Scientist: The target is an HxlR family transcriptional regulator from Actinomycetes: MVTKQDTDLSRADSLAREIFSDVANKWAFLIIETLGERTLRFSELRNEVEGISHKMLTQNLRMLERNGLLVRKVHPTVPPRVEYTLTEPGQGLRATVDSMCGWTQRFIEDIEAARRSFDG

The starting minibinder is: SGREEIIEEKQAAFFAFAAIAAVAEIKREGKGQEGIDEAAREMRERLEKLVDPEDAERIARFYKEQMELFAKLPDETIERLAGEASAMLKSLL

Backbone model:
């Protein structure tokens, strides 16, 4: 019988993993970097994120909004103007990516050491 | 170019965060390879909505390989690294 776990902490870890999984793609990362501290319209984003299709941009913007990493603002002009801006968590994620690279390098060294020990 | 190299490095960090967190959860659930296979399938299915199918398959395969490697680490190391990753994500959100 498979041991079950159903704690609130387990669900929080599962949610965090889903967010990382969603954002770990080239389009999501390029959108985040392109927005930066700016507020941009859909067409501006599409032009600056080279090679992204309308569909991929739409899907990734919806995913980022669902995960709380950006907000979609609708201005009631005629026609409506729709703009996108990173949230505070979105800015935080963008700002700490360089420290993630350092952490990842130490992490890779641990993995390489483990592989040598296993094979040895 | 320098920009492409920086983006690849940042993507690798995101993959490492996702993979180590997943392995920690899989082990806490008492699962083995079947848990890794399921997580990789779920990743591919989520990504098929966000990137081209060929990219989704490539990413999911890389993710699966990373989880398989991380699963060979001592359990204490897995939990420590996953805790660091989770703390970083939670501090940002």
């Amino acid at each position: 019988m498979v041991t079950k776990q159903d704690t609130d902490l387990s669900r929080a870890d599962s949610l965090a993993r889903e967010i990382f999984s969603d954002v770990a793609n080239k389009w999501a990362f390029l959108i985040i970097e392109t927005l930066g501290e700016r507020t941009l319209r859909f067409s501006e984003l599409r032009n600056e994120v080279e090679g992204i299709s309308h569909k991929m941009l739409t899907q990734n913007l919806r995913m980022l909004e669902r995960n709380g990493l950006l907000v979609r603002k609708v201005h009631p002009t005629v026609p409506p103007r729709v703009e996108y801006t990173l949230t505070e968590p979105g800015q935080g994620l963008r700002a700490t990516v360089d420290s993630m690279c350092g952490w990842t390098q130490r992490f890779i060294e641990d993995i390489e050491a483990a592989r040598r020990s296993f094979d040895g | 170019s320098g920009r492409e190299e920086i983006i690849e490095e940042k993507q690798a960090a995101f993959f490492a965060f996702a993979a180590i967190a997943a392995v920690a959860e899989i082990k806490r659930e008492g699962k083995g390879q079947e848990g890794i296979d399921e997580a990789a399938r779920e990743m591919r299915e989520r990504l098929e909505k966000l990137v081209d199918p060929e990219d989704a398959e490539r990413i999911a395969r890389f993710y699966k390989e990373q989880m398989e490697l991380f699963a060979k680490l001592p359990d204490e190391t897995i939990e420590r690294l996953a805790g660091e990753a989770s703390a970083m994500l939670k501090s940002l959100l």

All structures and outcomes here are computed, with nothing measured in a lab.

Does changing the binder's alanine 18 to leucine and lysine 90 to isoleucine weaken or strengthen binding?

Colleague: It greatly strengthens predicted binding. Ala18 has no steady partner, whereas Leu18 reaches target Arg17 and Phe20. Ile90 trades a salt bridge to target Asp13 for packing against Ala12 and Asp13. Added nonpolar contact probably helps, though neither substitution can be credited alone. Both enter the parent sequence, on which the next step builds.

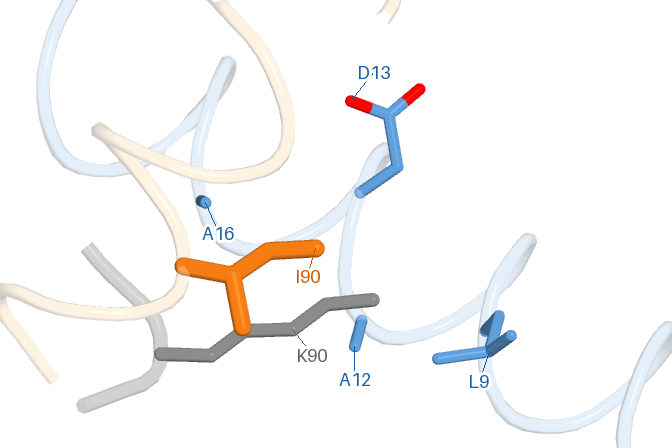
Lysine 90 to isoleucine near target Ala12 and Asp13, with the old side chain gray, the new one orange and target residues blue. Here and below, any dashes link polar atoms that lie close in one sampled model; the description keeps to bonds found in a majority of the models.

Scientist: Is the phenylalanine 14 to valine variant a weaker or stronger partner?

Colleague: Stronger, by prediction. Valine still touches target Phe20, Ala24 and Met100, while giving up Phe29 and Val97, and binder Ala13 gains target Cys101. The smaller side chain may let the first helix settle better into this hydrophobic patch. It is carried forward.

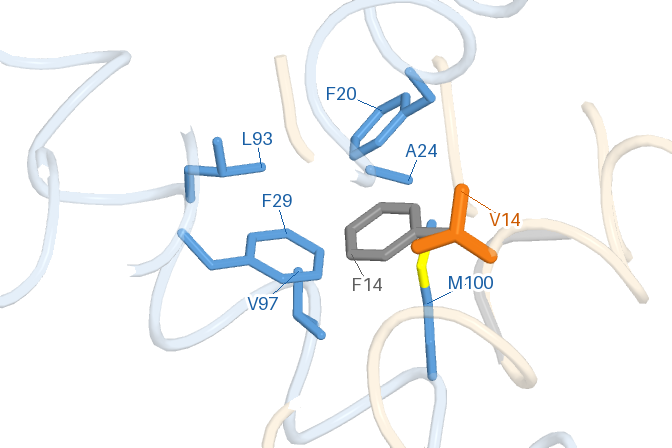
Phenylalanine 14 to valine among target Phe20, Ala24, Phe29, Val97 and Met100.

Scientist: Does leucine 47 to glutamine, with leucine 92 to alanine, improve binding, or is it a liability?

Colleague: It improves modelled binding. Leu47 only grazes target Ser21, but Gln47 hydrogen-bonds to target Asn25 and the backbone of Ser21 and Asp22, suggesting an amide suits this polar spot. Ala92 keeps target Thr96 and adds Phe20. Either could be responsible, and both join the parent sequence.

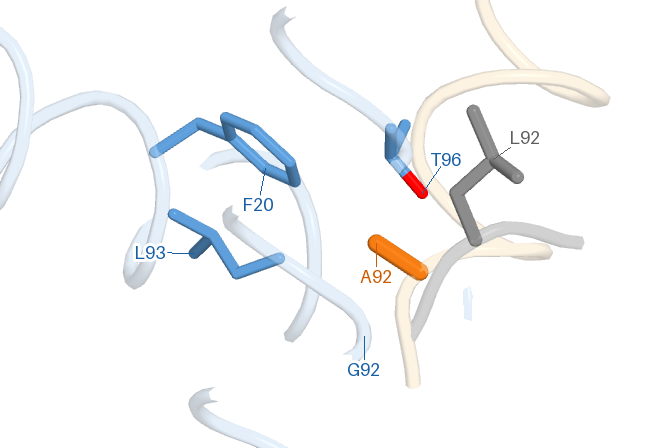
Leucine 92 to alanine beside target Phe20 and Thr96.

Scientist: Are arginine 46 to lysine and aspartate 55 to glutamate a gain-of-affinity pair?

Colleague: No, predicted affinity is essentially unchanged. Lysine preserves the salt bridge to target Asp22, while Glu55 loses the one to target Lys26 at no evident cost. The parent sequence stays.

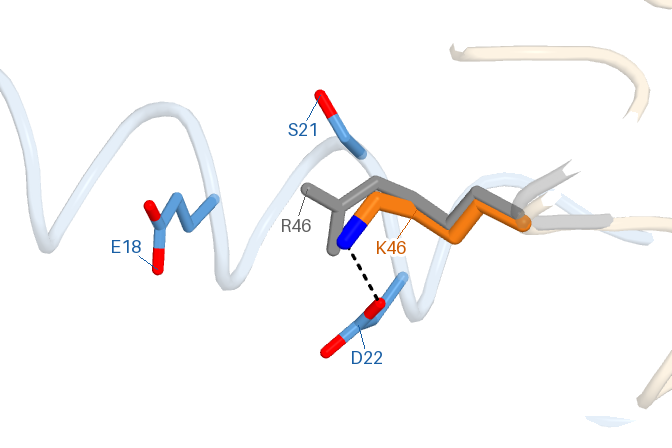
Arginine 46 to lysine beside target Ser21 and Asp22.

Scientist: Would you expect isoleucine 7 to valine and leucine 89 to isoleucine to help engagement?

Colleague: No, modelled engagement seems unaffected, so neither is kept. Val7 retains target Lys26, Phe29 and Leu30. Ile89 stays against target Phe20, exchanging Met100 for Ala16. Similar aliphatic side chains appear interchangeable here.

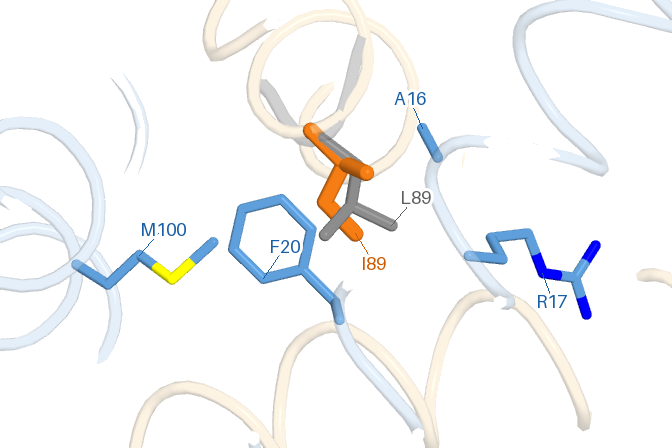
Leucine 89 to isoleucine near target Ala16, Phe20 and Met100.

Scientist: Does aspartate 55 to glutamine, with glutamate 84 to leucine, enhance affinity over the parent sequence?

Colleague: No, computed affinity is comparable. Gln55 rests against target Lys26 without the charge pairing. Leu84 still touches target Trp103 but loses the hydrogen bond to it, the Phe107 contact and the Arg106 salt bridge. These links look dispensable, and the parent sequence stands.

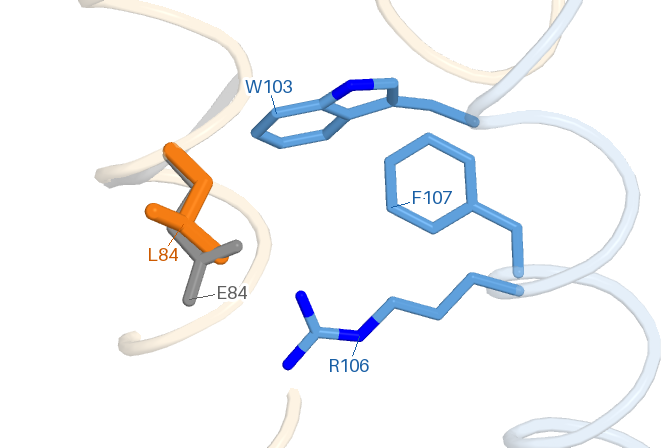
Glutamate 84 to leucine by target Trp103, Arg106 and Phe107.

Scientist: Does phenylalanine 70 to glutamate weaken or strengthen binding?

Colleague: Neither; the prediction holds steady. The ring lies against target Ile111, while glutamate finds no lasting partner, so that contact probably contributes little. The substitution is set aside.

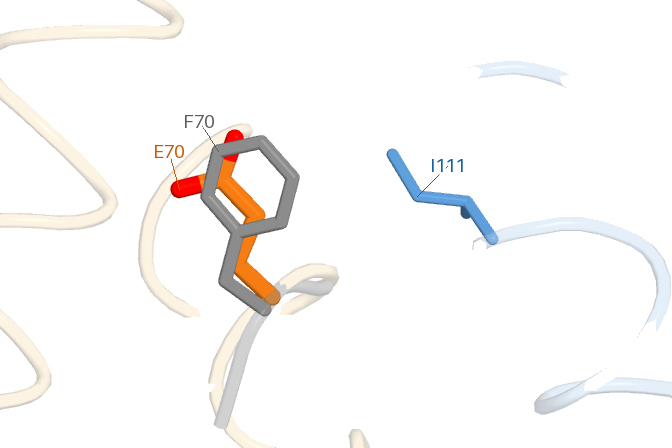
Phenylalanine 70 to glutamate near target Ile111.

Scientist: Do glutamine 11 to methionine and arginine 46 to lysine make a weaker or stronger partner?

Colleague: Apparently neither, as modelled. Met11 loses the hydrogen bond to target Ala24's backbone but adds packing against Lys26, perhaps in compensation. Lys46 again pairs with target Asp22. Neither is adopted.

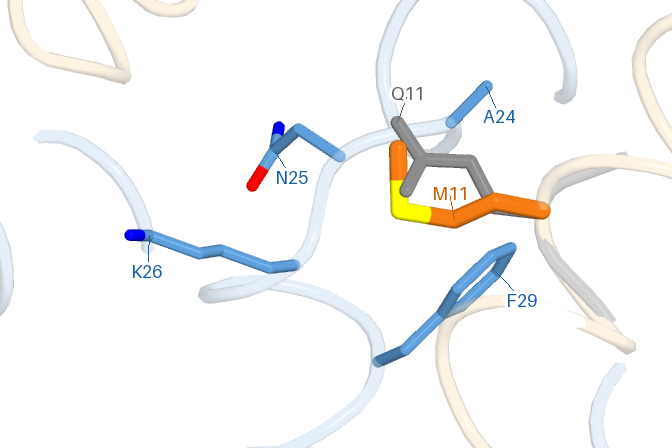
Glutamine 11 to methionine among target Ala24, Asn25, Lys26 and Phe29.

Scientist: Is phenylalanine 17 to methionine, with leucine 69 to glycine, an improvement or a liability?

Colleague: It's predicted to be neutral, leaving the parent sequence in place. Methionine, still hydrophobic, keeps target Met100 and Trp103 but loses Thr104. Leu69 only brushes target Arg115, so glycine removes little from the interface.

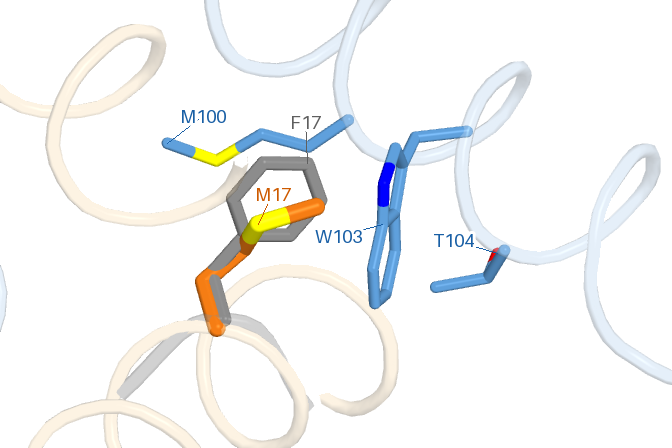
Phenylalanine 17 to methionine near target Met100, Trp103 and Thr104.

Scientist: Do leucine 50 to valine and leucine 73 to glutamine bring a gain in affinity?

Colleague: No, expected affinity is about the same. Val50 loses target Asp22 but keeps Gln59, Asn60 and Met63, and its backbone hydrogen bond to Asn60 survives the side-chain swap. Gln73 touches target Ile111 as leucine does. Neither goes forward.

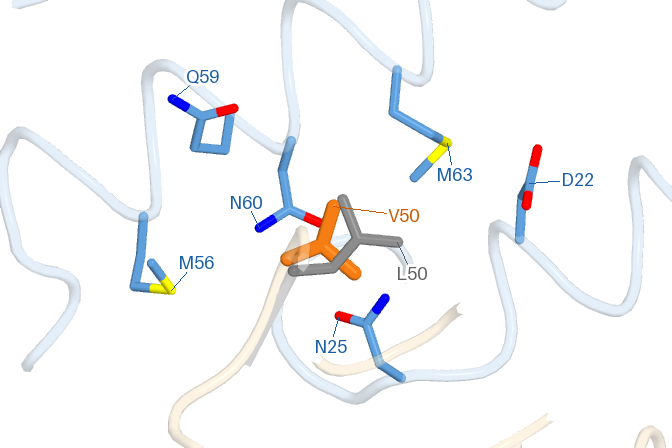
Leucine 50 to valine near target Asp22, Gln59, Asn60 and Met63.

Scientist: Should lysine 10 to asparagine and arginine 46 to methionine help the binder engage?

Colleague: No, they are predicted to hinder it and are dropped. Asn10 loses the salt bridges to target Glu33 and Asp98, and Met46 the one to target Asp22. Both keep their packing, so lost charge pairing is the likely cause, though this step cannot separate the positions.

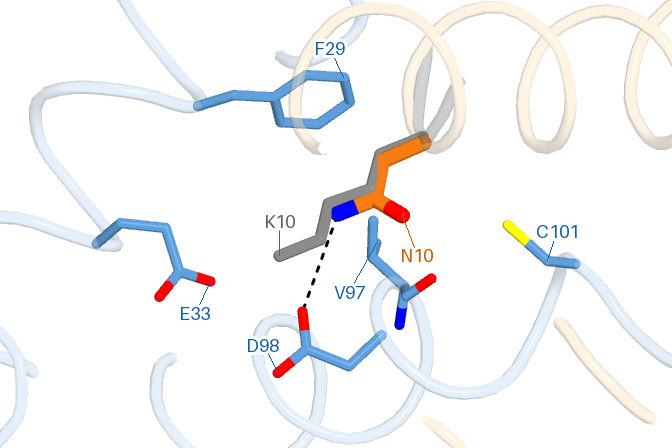
Lysine 10 to asparagine near target Glu33, Val97 and Asp98.

Scientist: Does the glutamate 25 to aspartate variant show enhanced affinity?

Colleague: No, it is computed to be comparable. The shorter acid still forms the salt bridge with target Arg17. The parent sequence keeps glutamate.

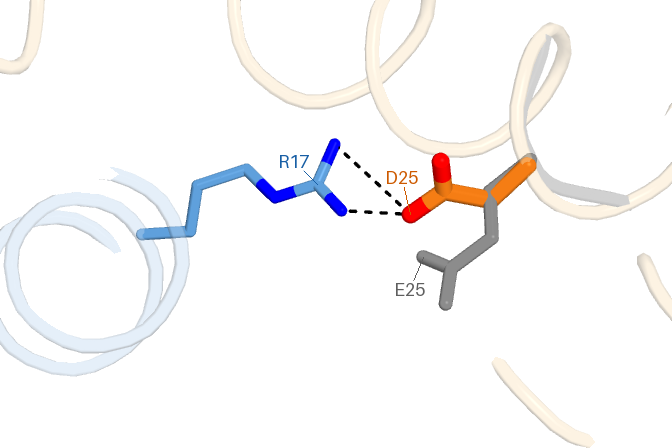
Glutamate 25 to aspartate beside target Arg17.

Scientist: Do alanine 85 to isoleucine and methionine 88 to asparagine weaken or strengthen binding?

Colleague: Neither; predicted binding is level, and the pair is left out. Met88 spans target Thr96, Ser99, Met100 and Trp103, whereas asparagine hardly reaches Thr96. Ile85 meets target Trp103 more fully than alanine, possibly offsetting that loss.

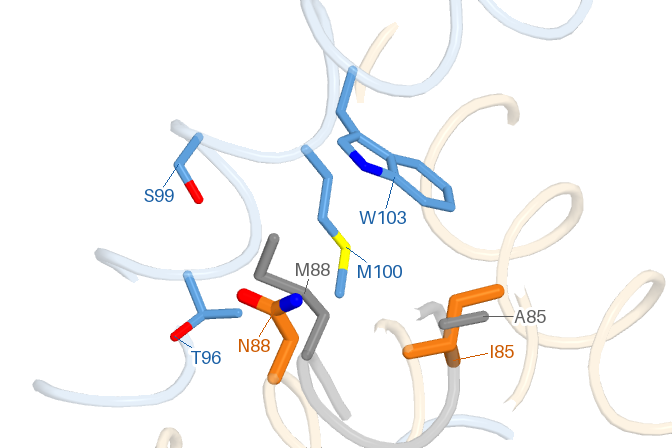
Methionine 88 to asparagine and alanine 85 to isoleucine along target Thr96, Ser99, Met100 and Trp103.

Scientist: With leucine 18 to glutamate and phenylalanine 70 to leucine, is the binder a weaker or stronger partner?

Colleague: Weaker, the prediction suggests, so neither stays. Glu18 keeps target Arg17 and hydrogen-bonds to Ser21, but loses Phe20. Leu70 loses target Ile111. Since losing that contact is tolerated with glutamate at 70, placing a charge beside target Phe20 is the likelier problem.

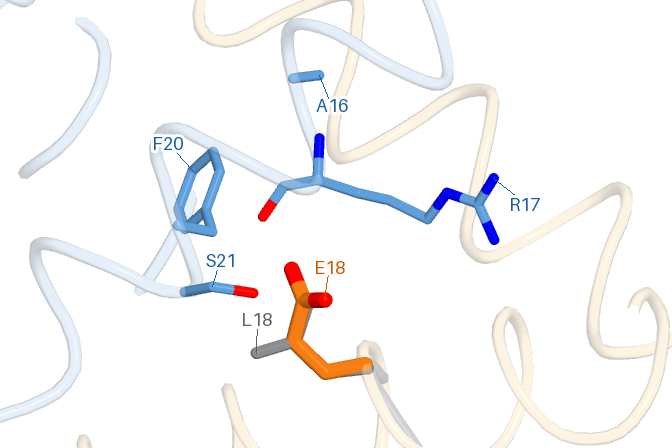
Leucine 18 to glutamate near target Arg17, Phe20 and Ser21.

Scientist: Does lysine 10 to valine, with leucine 81 to methionine, improve binding, or is it a liability?

Colleague: It's a large predicted liability and is discarded. Val10 touches target Phe29 and Val97 but cannot pair with Glu33 or Asp98. Met81 keeps target Phe107 and swaps Trp103 for Ile111. Both steps removing binder Lys10 fare worse, which implicates its charge, although neither changes it alone.

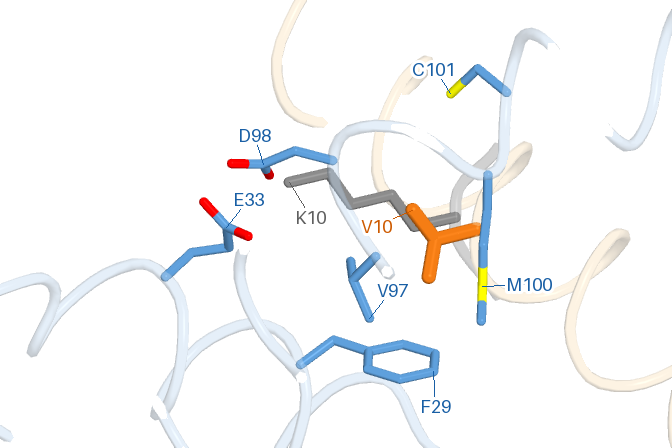
Lysine 10 to valine among target Phe29, Glu33, Val97 and Asp98.

Scientist: Are phenylalanine 15 to asparagine and glutamate 25 to isoleucine gain-of-affinity substitutions?

Colleague: No, modelled affinity hardly moves. Asn15 loses the contact with target Ala24, and Ile25 replaces the salt bridge to target Arg17 with packing. Neither original interaction seems essential, and the parent sequence is unchanged.

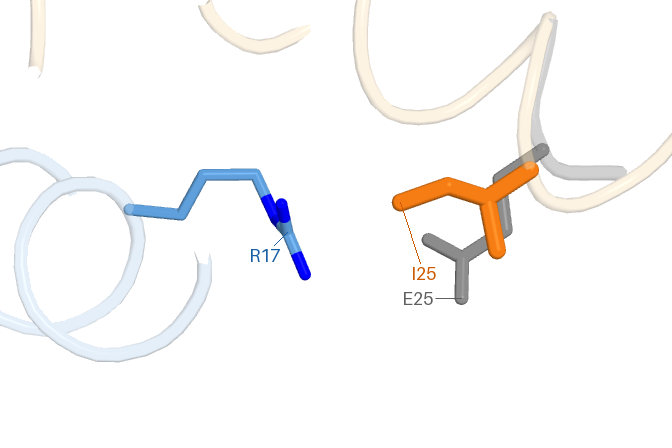
Glutamate 25 to isoleucine beside target Arg17.

Scientist: Which variant ranks best overall?

Colleague: The one with Val14, Leu18, Gln47, Ile90 and Ala92, predicted to bind far better than the start: SGREEIIEEKQAAVFAFLAIAAVAEIKREGKGQEGIDEAAREMRERQEKLVDPEDAERIARFYKEQMELFAKLPDETIERLAGEASAMLISAL

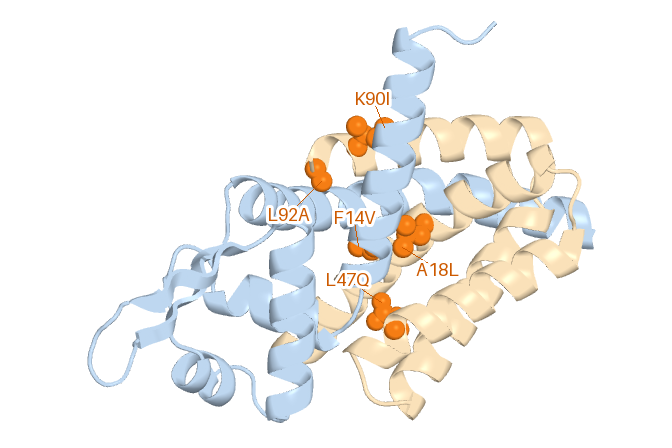
The final complex, with the target pale blue, the binder pale orange and side chains that differ from the start as orange spheres.

Scientist: What does this target want from a binder?

Colleague: The predictions favor a hydrophobic center, with the binder's first and fourth helices covering target Phe20, Met100 and Trp103. Bigger is not always better there, as valine beats phenylalanine at binder position 14. Judging from paired substitutions, they also favor leucine at 18, isoleucine at 90, alanine at 92 and a hydrogen-bonding glutamine at 47.

Among charges, they most favor lysine at binder position 10, facing target Glu33 and Asp98, and possibly arginine or lysine at 46, facing target Asp22. The binder's acids at 25, 55 and 84 and rings at 15 and 70 appear replaceable. The changes to avoid, on these predictions, are removing the positive charge at 10 and putting an acid at 18.